# Designing a minibinder for an XRE family transcriptional regulator

Let's begin with a phenylalanine. It sits in a loop near the C terminus of our target, an XRE family transcriptional regulator from a Candidatus Saccharibacteria bacterium, and offers its ring to a 74-residue minibinder. The binder meets the site with two helices and a loop.

The target sequence: MNEAKLRKSIGSNLQKARKAKRLTQREVAEAVGLTTNYYATLEQGAAIASVETLYAVFKFLGVKASSIFPDRA

Our starting binder: MSPFEEFLIELVEVGREYVAKKLKEMDSEEEKRKLVKEKINILEKMFSKSKVLSPEEIKYYVELAKKRLEELLQ

Backbone model:
Amino acid sequence: MNEAKLRKSIGSNLQKARKAKRLTQREVAEAVGLTTNYYATLEQGAAIASVETLYAVFKFLGVKASSIFPDRA
Amino acid sequence: MSPFEEFLIELVEVGREYVAKKLKEMDSEEEKRKLVKEKINILEKMFSKSKVLSPEEIKYYVELAKKRLEELLQ
């Protein structure tokens, strides 16, 4: 698995968690102190977050670190 | 340990568990080393982008990730 695939997996899991809570990208971004555009790039897998940004997003969405990986275990 | 520090350790260890499972499905030693290196690189980028960890803490977590993941190749 290359880096781009791993970034897309992280982004996909963020999107799934956000949609499960019926939140917009803007609502998540505002809650954790990010711009909406930047948060969107995380979901697209186009950027990789710092550990503290990832922590803040995961904490807000109620997502564990284990969700960073593809849906298959 | 703080909840943030717990998250950082969990990030490394869950990454290790994922890679260990994927390595069991692989035949090529070259592809195994590539997967481990790519996972280390992603973790290193996440830690190195931090504005809240000191340079010493970044080094500590990057070395921890390298050690824990490279052990899978032994």
């Amino acid at each position: 698995m290359n880096e781009a695939k791993l970034r897309k997996s992280i982004g996909s899991n963020l999107q799934k968690a956000r949609k499960a809570k019926r939140l917009t990208q803007r609502e998540v971004a505002e809650a954790v102190g990010l711009t909406t555009n930047y948060y969107a790039t995380l979901e697209q897998g186009a950027a990789i977050a710092s550990v503290e940004t990832l922590y803040a997003v995961f904490k807000f969405l109620g997502v564990k670190a284990s969700s960073i990986f593809p849906d298959r275990a | 340990m703080s909840p943030f520090e717990e998250f950082l350790i969990e990030l490394v260890e869950v990454g290790r568990e994922y890679v260990a499972k994927k390595l069991k499905e692989m035949d090529s030693e070259e592809e195994k080393r590539k997967l481990v290196k790519e996972k280390i690189n992603i973790l290193e980028k996440m830690f190195s982008k931090s504005k809240v960890l000191s340079p010493e803490e970044i080094k500590y977590y990057v070395e921890l990730a390298k050690k824990r993941l490279e052990e899978l190749l032994q």

Every structure and binding effect we discuss is a model prediction, with no experiment behind it. Substitutions are always in the binder, and each trial is compared with the current lead, initially the starting design.

## Lys22Glu

On helix 1, Lys22 only grazes target Arg72. Reversing its charge is predicted to be beneficial, and this variant becomes the current lead. Glu22 merely brushes target Met1, so contacts explain little, though removing a positive charge near an arginine may help.

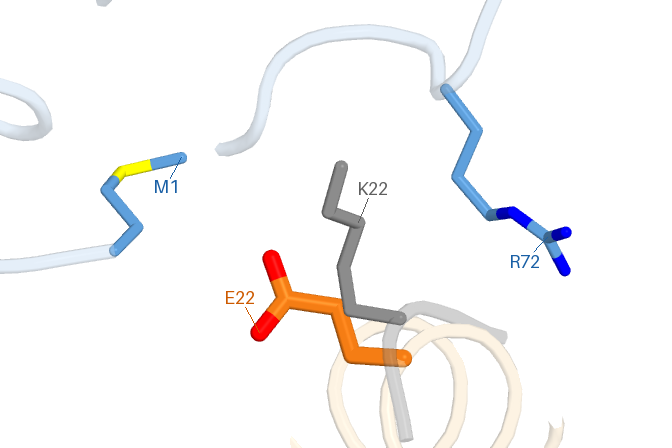
Lys22Glu, with the old side chain in gray, the new in orange, and target Met1 and Arg72 in blue. In every panel, a dashed line is a polar contact in that particular model; the description keeps to bonds found in a majority of the models.

## Lys39Ala

On helix 2, Lys39 lightly touches target Met1. Trimming it to alanine is predicted to be neutral, so lysine stays. Ala39 skims target Leu6, binder Tyr18 gains contact with that leucine, and binder Glu38 meets the like-charged target Glu3. Gains and costs may cancel.

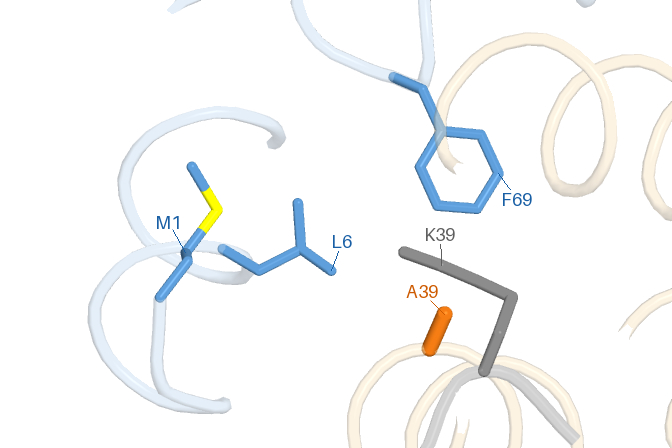
Lys39Ala with target Met1, Leu6 and Phe69.

## Val14Trp

Val14, on helix 1, rests against target Ala65, Ser66 and Phe69. With tryptophan here, the modelled interaction gets much weaker, and we keep valine. Trp14 hydrogen-bonds to the target's Ser66 backbone and touches its Phe69 and Arg72, while binder Lys45 loses target Ile48. The ring is probably too bulky for this spot.

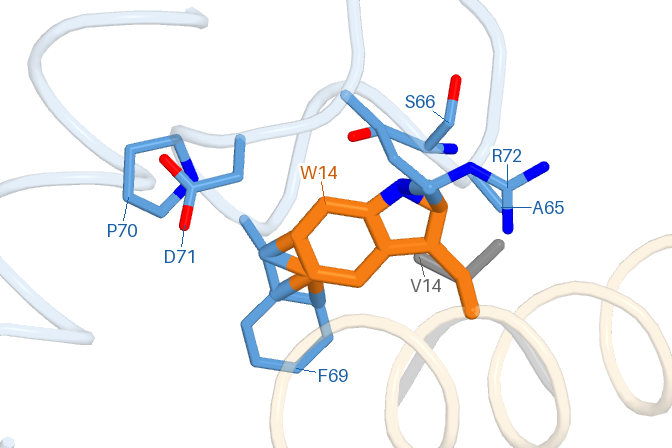
Val14Trp with target Ala65, Ser66, Phe69 and Arg72.

## Lys45Ala

Lys45, on helix 2, forms a salt bridge with target Glu3 and leans on target Ile48. The alanine variant is less likely to bind, by the model, and is dropped. Ala45 has no bridge and hardly reaches Ile48; either loss could matter.

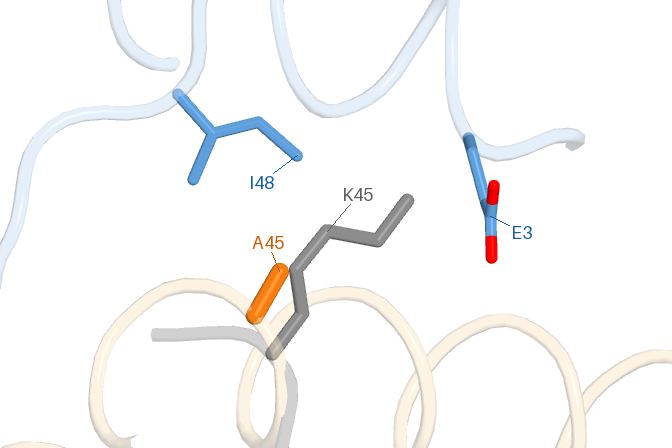
Lys45Ala with target Glu3 and Ile48.

## Glu10Gln + Glu25Met

Both positions lie on helix 1, where Glu10 touches target Ala65 and Glu25 has no lasting partner. The modelled interaction is essentially unchanged, and the current lead stands. Gln10 keeps the contact and Met25 finds none, suggesting neither charge is essential.

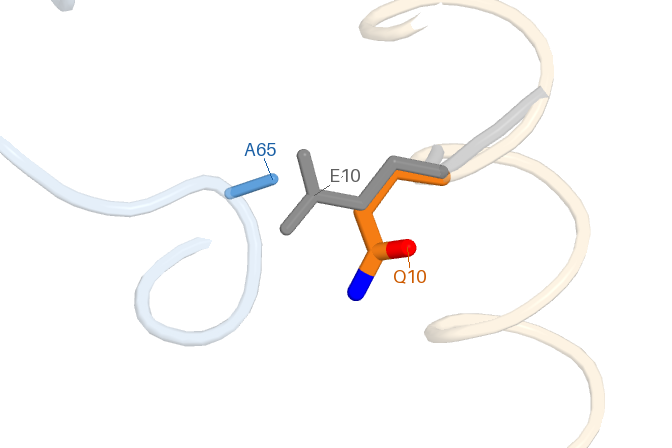
Glu10Gln with target Ala65.

## Phe4Ser + Phe7Trp

Early in helix 1, Phe4 covers target Val51, Glu52 and Tyr55, while Phe7 nestles among target Leu54, Tyr55, Phe58 and Ala65. Replacing both is predicted to be strongly deleterious, so the phenylalanines stay. Ser4 makes no stable contact, and Trp7 trades target Phe58 for Ile68. Binder Met1 and Pro3 gain contacts, apparently without compensating. Lost aromatic packing is a plausible cause, but we cannot separate the substitutions.

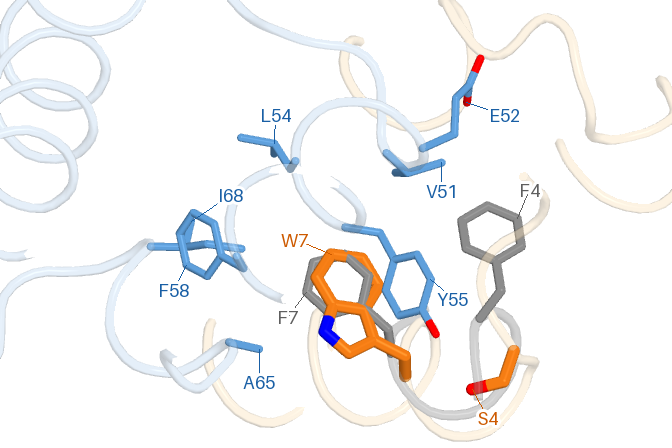
Phe4Ser + Phe7Trp with target Val51, Glu52, Leu54, Tyr55, Phe58, Ala65 and Ile68.

## Phe7Met + Ser50Trp

Now Phe7, in that same hydrophobic patch, changes alongside the binder's loop residue Ser50, which hydrogen-bonds to target Glu52. By the model, this variant is far less likely to bind, and we leave it behind. It cannot be placed reliably on the target, so there are no new contacts to interpret.

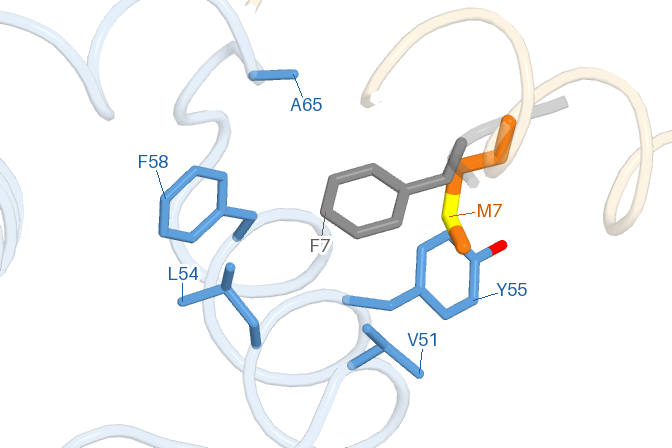
Phe7Met laid onto the earlier design's pose, with target Val51, Leu54, Tyr55, Phe58 and Ala65.

## Lys21Glu + Lys39Val

Lys21, on helix 1, has no regular partner, and Lys39 just brushes target Met1. The modelled interaction gets stronger, and both substitutions join the current lead. Val39 settles against target Phe69, while Glu21 remains unengaged. Binder Tyr18 and Glu38 gain target Leu6 and Asn2 respectively, although binder Phe7 loses target Phe58. Valine may supply packing that alanine could not, but the charge reversal at 21 could also contribute.

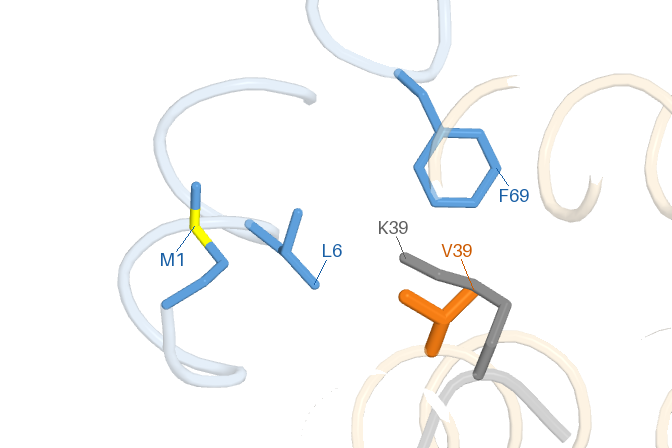
Lys39Val with target Met1, Leu6 and Phe69.

## Glu10Arg + Val52Met

Glu10 touches target Ala65, and Val52, in the binder's loop, lies against target Glu52. This pair is predicted to be neutral and is not kept. Both new residues retain those partners, so these contacts seem tolerant of different side chains.

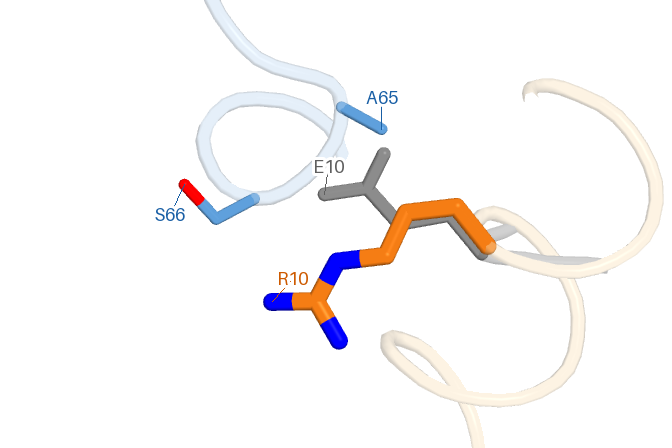
Glu10Arg with target Ala65 and Ser66.

## Phe47Trp

Phe47, on helix 2, presses against target Val51. Enlarging the ring weakens the modelled interaction, and phenylalanine stays. Trp47 still meets Val51, but contacts shift elsewhere: binder Lys49 gains packing yet loses its hydrogen bond to the target's Ile48 backbone, and binder Tyr18 loses target Leu6. The extra bulk may disturb how the binder sits.

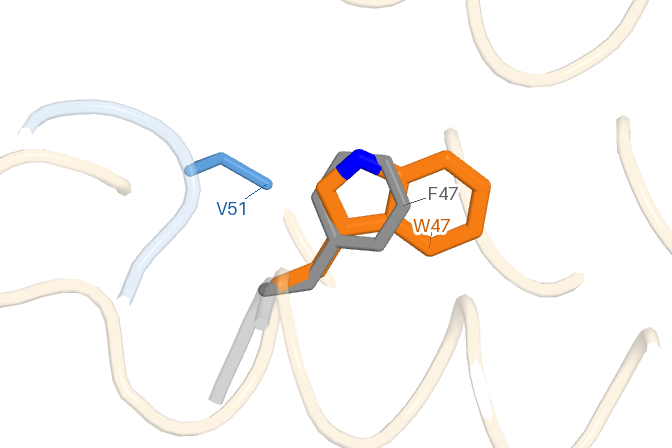
Phe47Trp with target Val51.

## Glu25Asp

In the current lead, Glu25 now forms a salt bridge with target Arg72. Shortening it makes little predicted difference, so we keep glutamate. Asp25 preserves the bridge, which may explain the tolerance, although binder Val14 loses target Phe69.

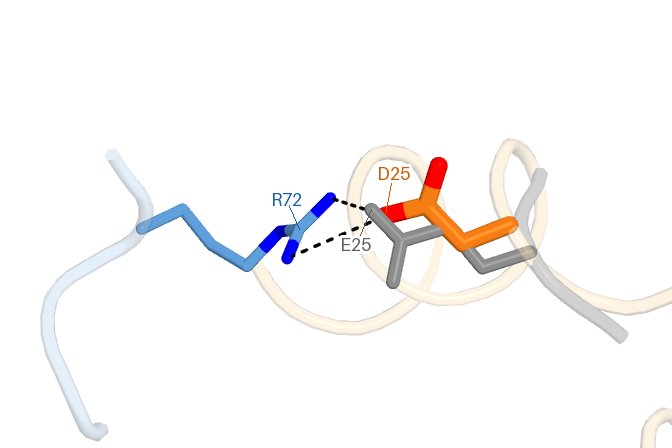
Glu25Asp with target Arg72.

## Ser50Ala + Val52Ser

The binder's loop holds target Glu52 through a hydrogen bond from Ser50 and packing from Val52. Changing both is predicted to be deleterious, and neither is retained. Ala50 only skims the target, while Ser52 makes a backbone hydrogen bond to Glu52. Since methionine was tolerated at 52, we might suspect the missing hydroxyl at 50, but serine also gives up packing that methionine kept.

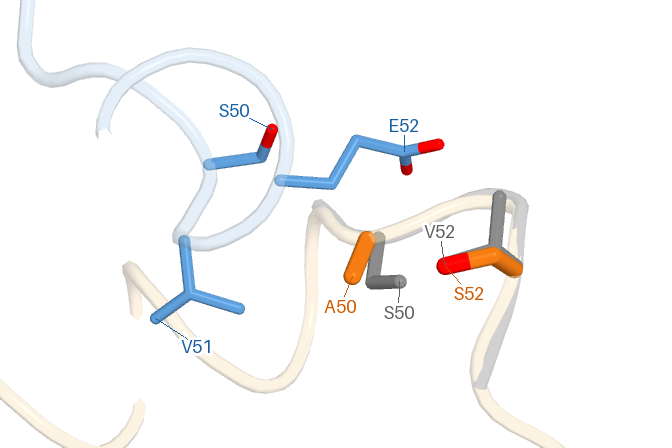
Ser50Ala + Val52Ser with target Ser50, Val51 and Glu52.

## Glu22Tyr + Lys45Phe

Glu22 now has its own salt bridge to target Arg72, and Lys45 pairs with target Glu3 while touching target Ile48. With aromatics at both positions, the modelled interaction gets weaker; the current lead stands. Tyr22 and Phe45 still rest on Arg72 and Ile48, but both bridges vanish. Lost charge pairing is a likely cost, though we cannot assign it to either position.

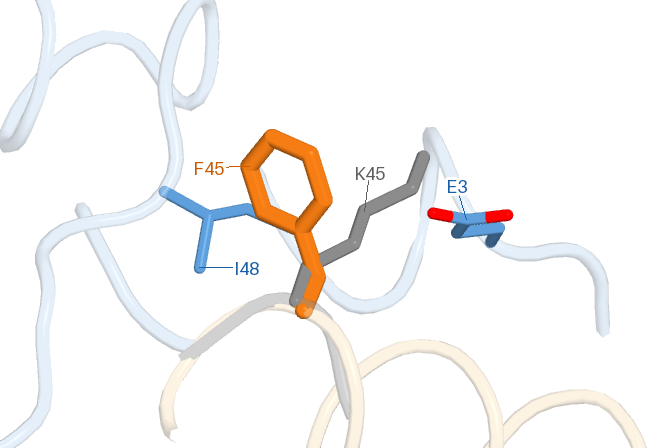
Lys45Phe with target Glu3 and Ile48.

## Val14Ala + Glu38Ile

Val14 contacts target Ala65, Ser66 and Phe69, and Glu38, on helix 2, touches target Asn2. This variant is more likely to bind, by the model, and becomes the current lead. Ala14 keeps only Phe69, Ile38 spans target Asn2 and Glu3, and binder Phe7 regains target Phe58. Removing an acid near Glu3 may help, as may less bulk at 14; neither is tested alone.

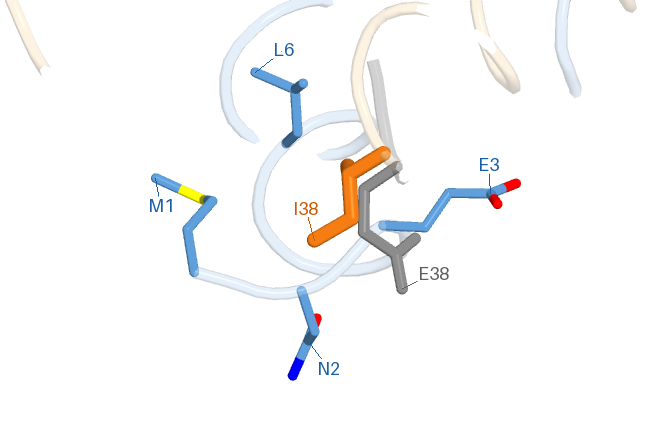
Glu38Ile with target Met1, Asn2, Glu3 and Leu6.

## Leu11Arg + Ala14Val

On helix 1, Leu11 sits against target Ile68 and Ala14 against target Phe69. The substitutions are predicted to be deleterious and are discarded. Arg11 leaves Ile68 to hydrogen-bond with the target's Ala65 backbone, Val14 regains target Ser66, and binder Lys45 nears the like-charged target Arg7. Putting a charge into a hydrophobic contact probably hurts, though restoring valine may too.

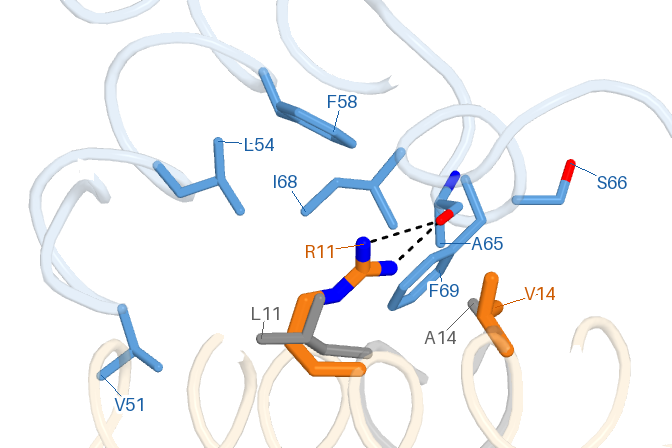
Leu11Arg + Ala14Val with target residues including Ala65, Ser66, Ile68 and Phe69.

## Lys45Asn

Lys45 still bridges to target Glu3 and leans on target Ile48. Asparagine is predicted to be neutral, so lysine remains. Asn45 loses the bridge but keeps the packing. Recall that alanine, in an earlier lead, largely lost both: the Ile48 contact may be the more important.

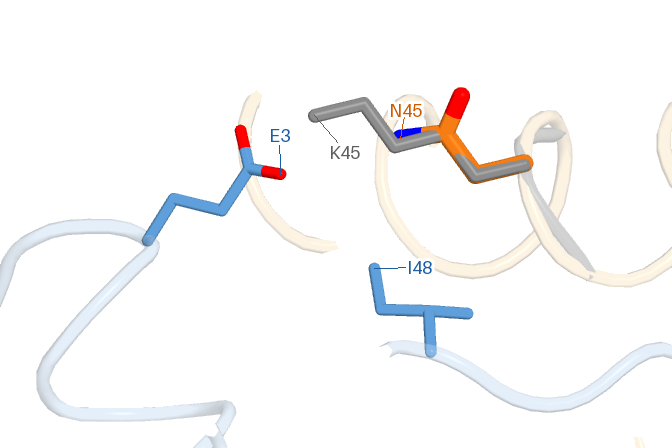
Lys45Asn with target Glu3 and Ile48.

## Val14Ala + Lys21Glu + Lys22Glu + Glu38Ile + Lys39Val

These substitutions make up the best design of the run. By the model, it is far more likely to bind than the start, and its interface is confidently predicted.

Its sequence: MSPFEEFLIELVEAGREYVAEELKEMDSEEEKRKLVKIVINILEKMFSKSKVLSPEEIKYYVELAKKRLEELLQ

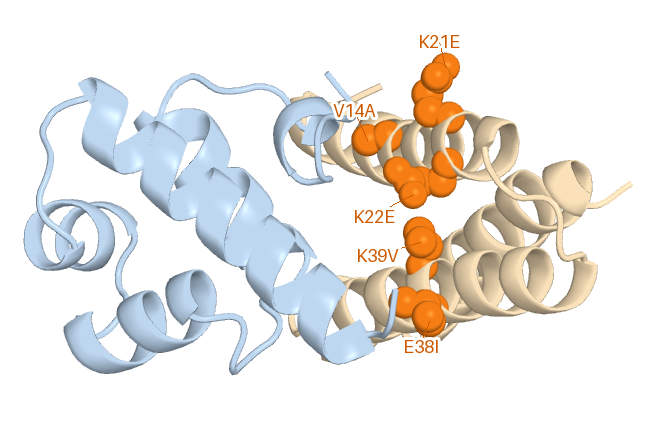
The final complex, with the target in pale blue, the binder in pale orange, and side chains that differ from the start as orange spheres.

So what does this target want? The predictions favor a hydrophobic face, with binder Phe4, Phe7, Leu11 and Phe47 covering target Val51, Leu54, Tyr55, Phe58 and Ile68. Around target Phe69, where we began, they favor compact nonpolar side chains at binder positions 14 and 39.

At the edges, they favor an acid at binder position 22 near target Arg72, a nonpolar residue at 38 beside target Glu3, and a side chain at 45 that reaches target Ile48. The binder's loop fares best holding target Glu52 with serine at 50 and a nonpolar residue at 52. Many of these preferences rest on paired substitutions and remain tentative.

Binder positions 10 and 25 appear forgiving. The predictions argue against tryptophan at 14 or 47 and alanine at 45 and, less directly, against arginine at 11 or replacing the phenylalanines at 4 and 7.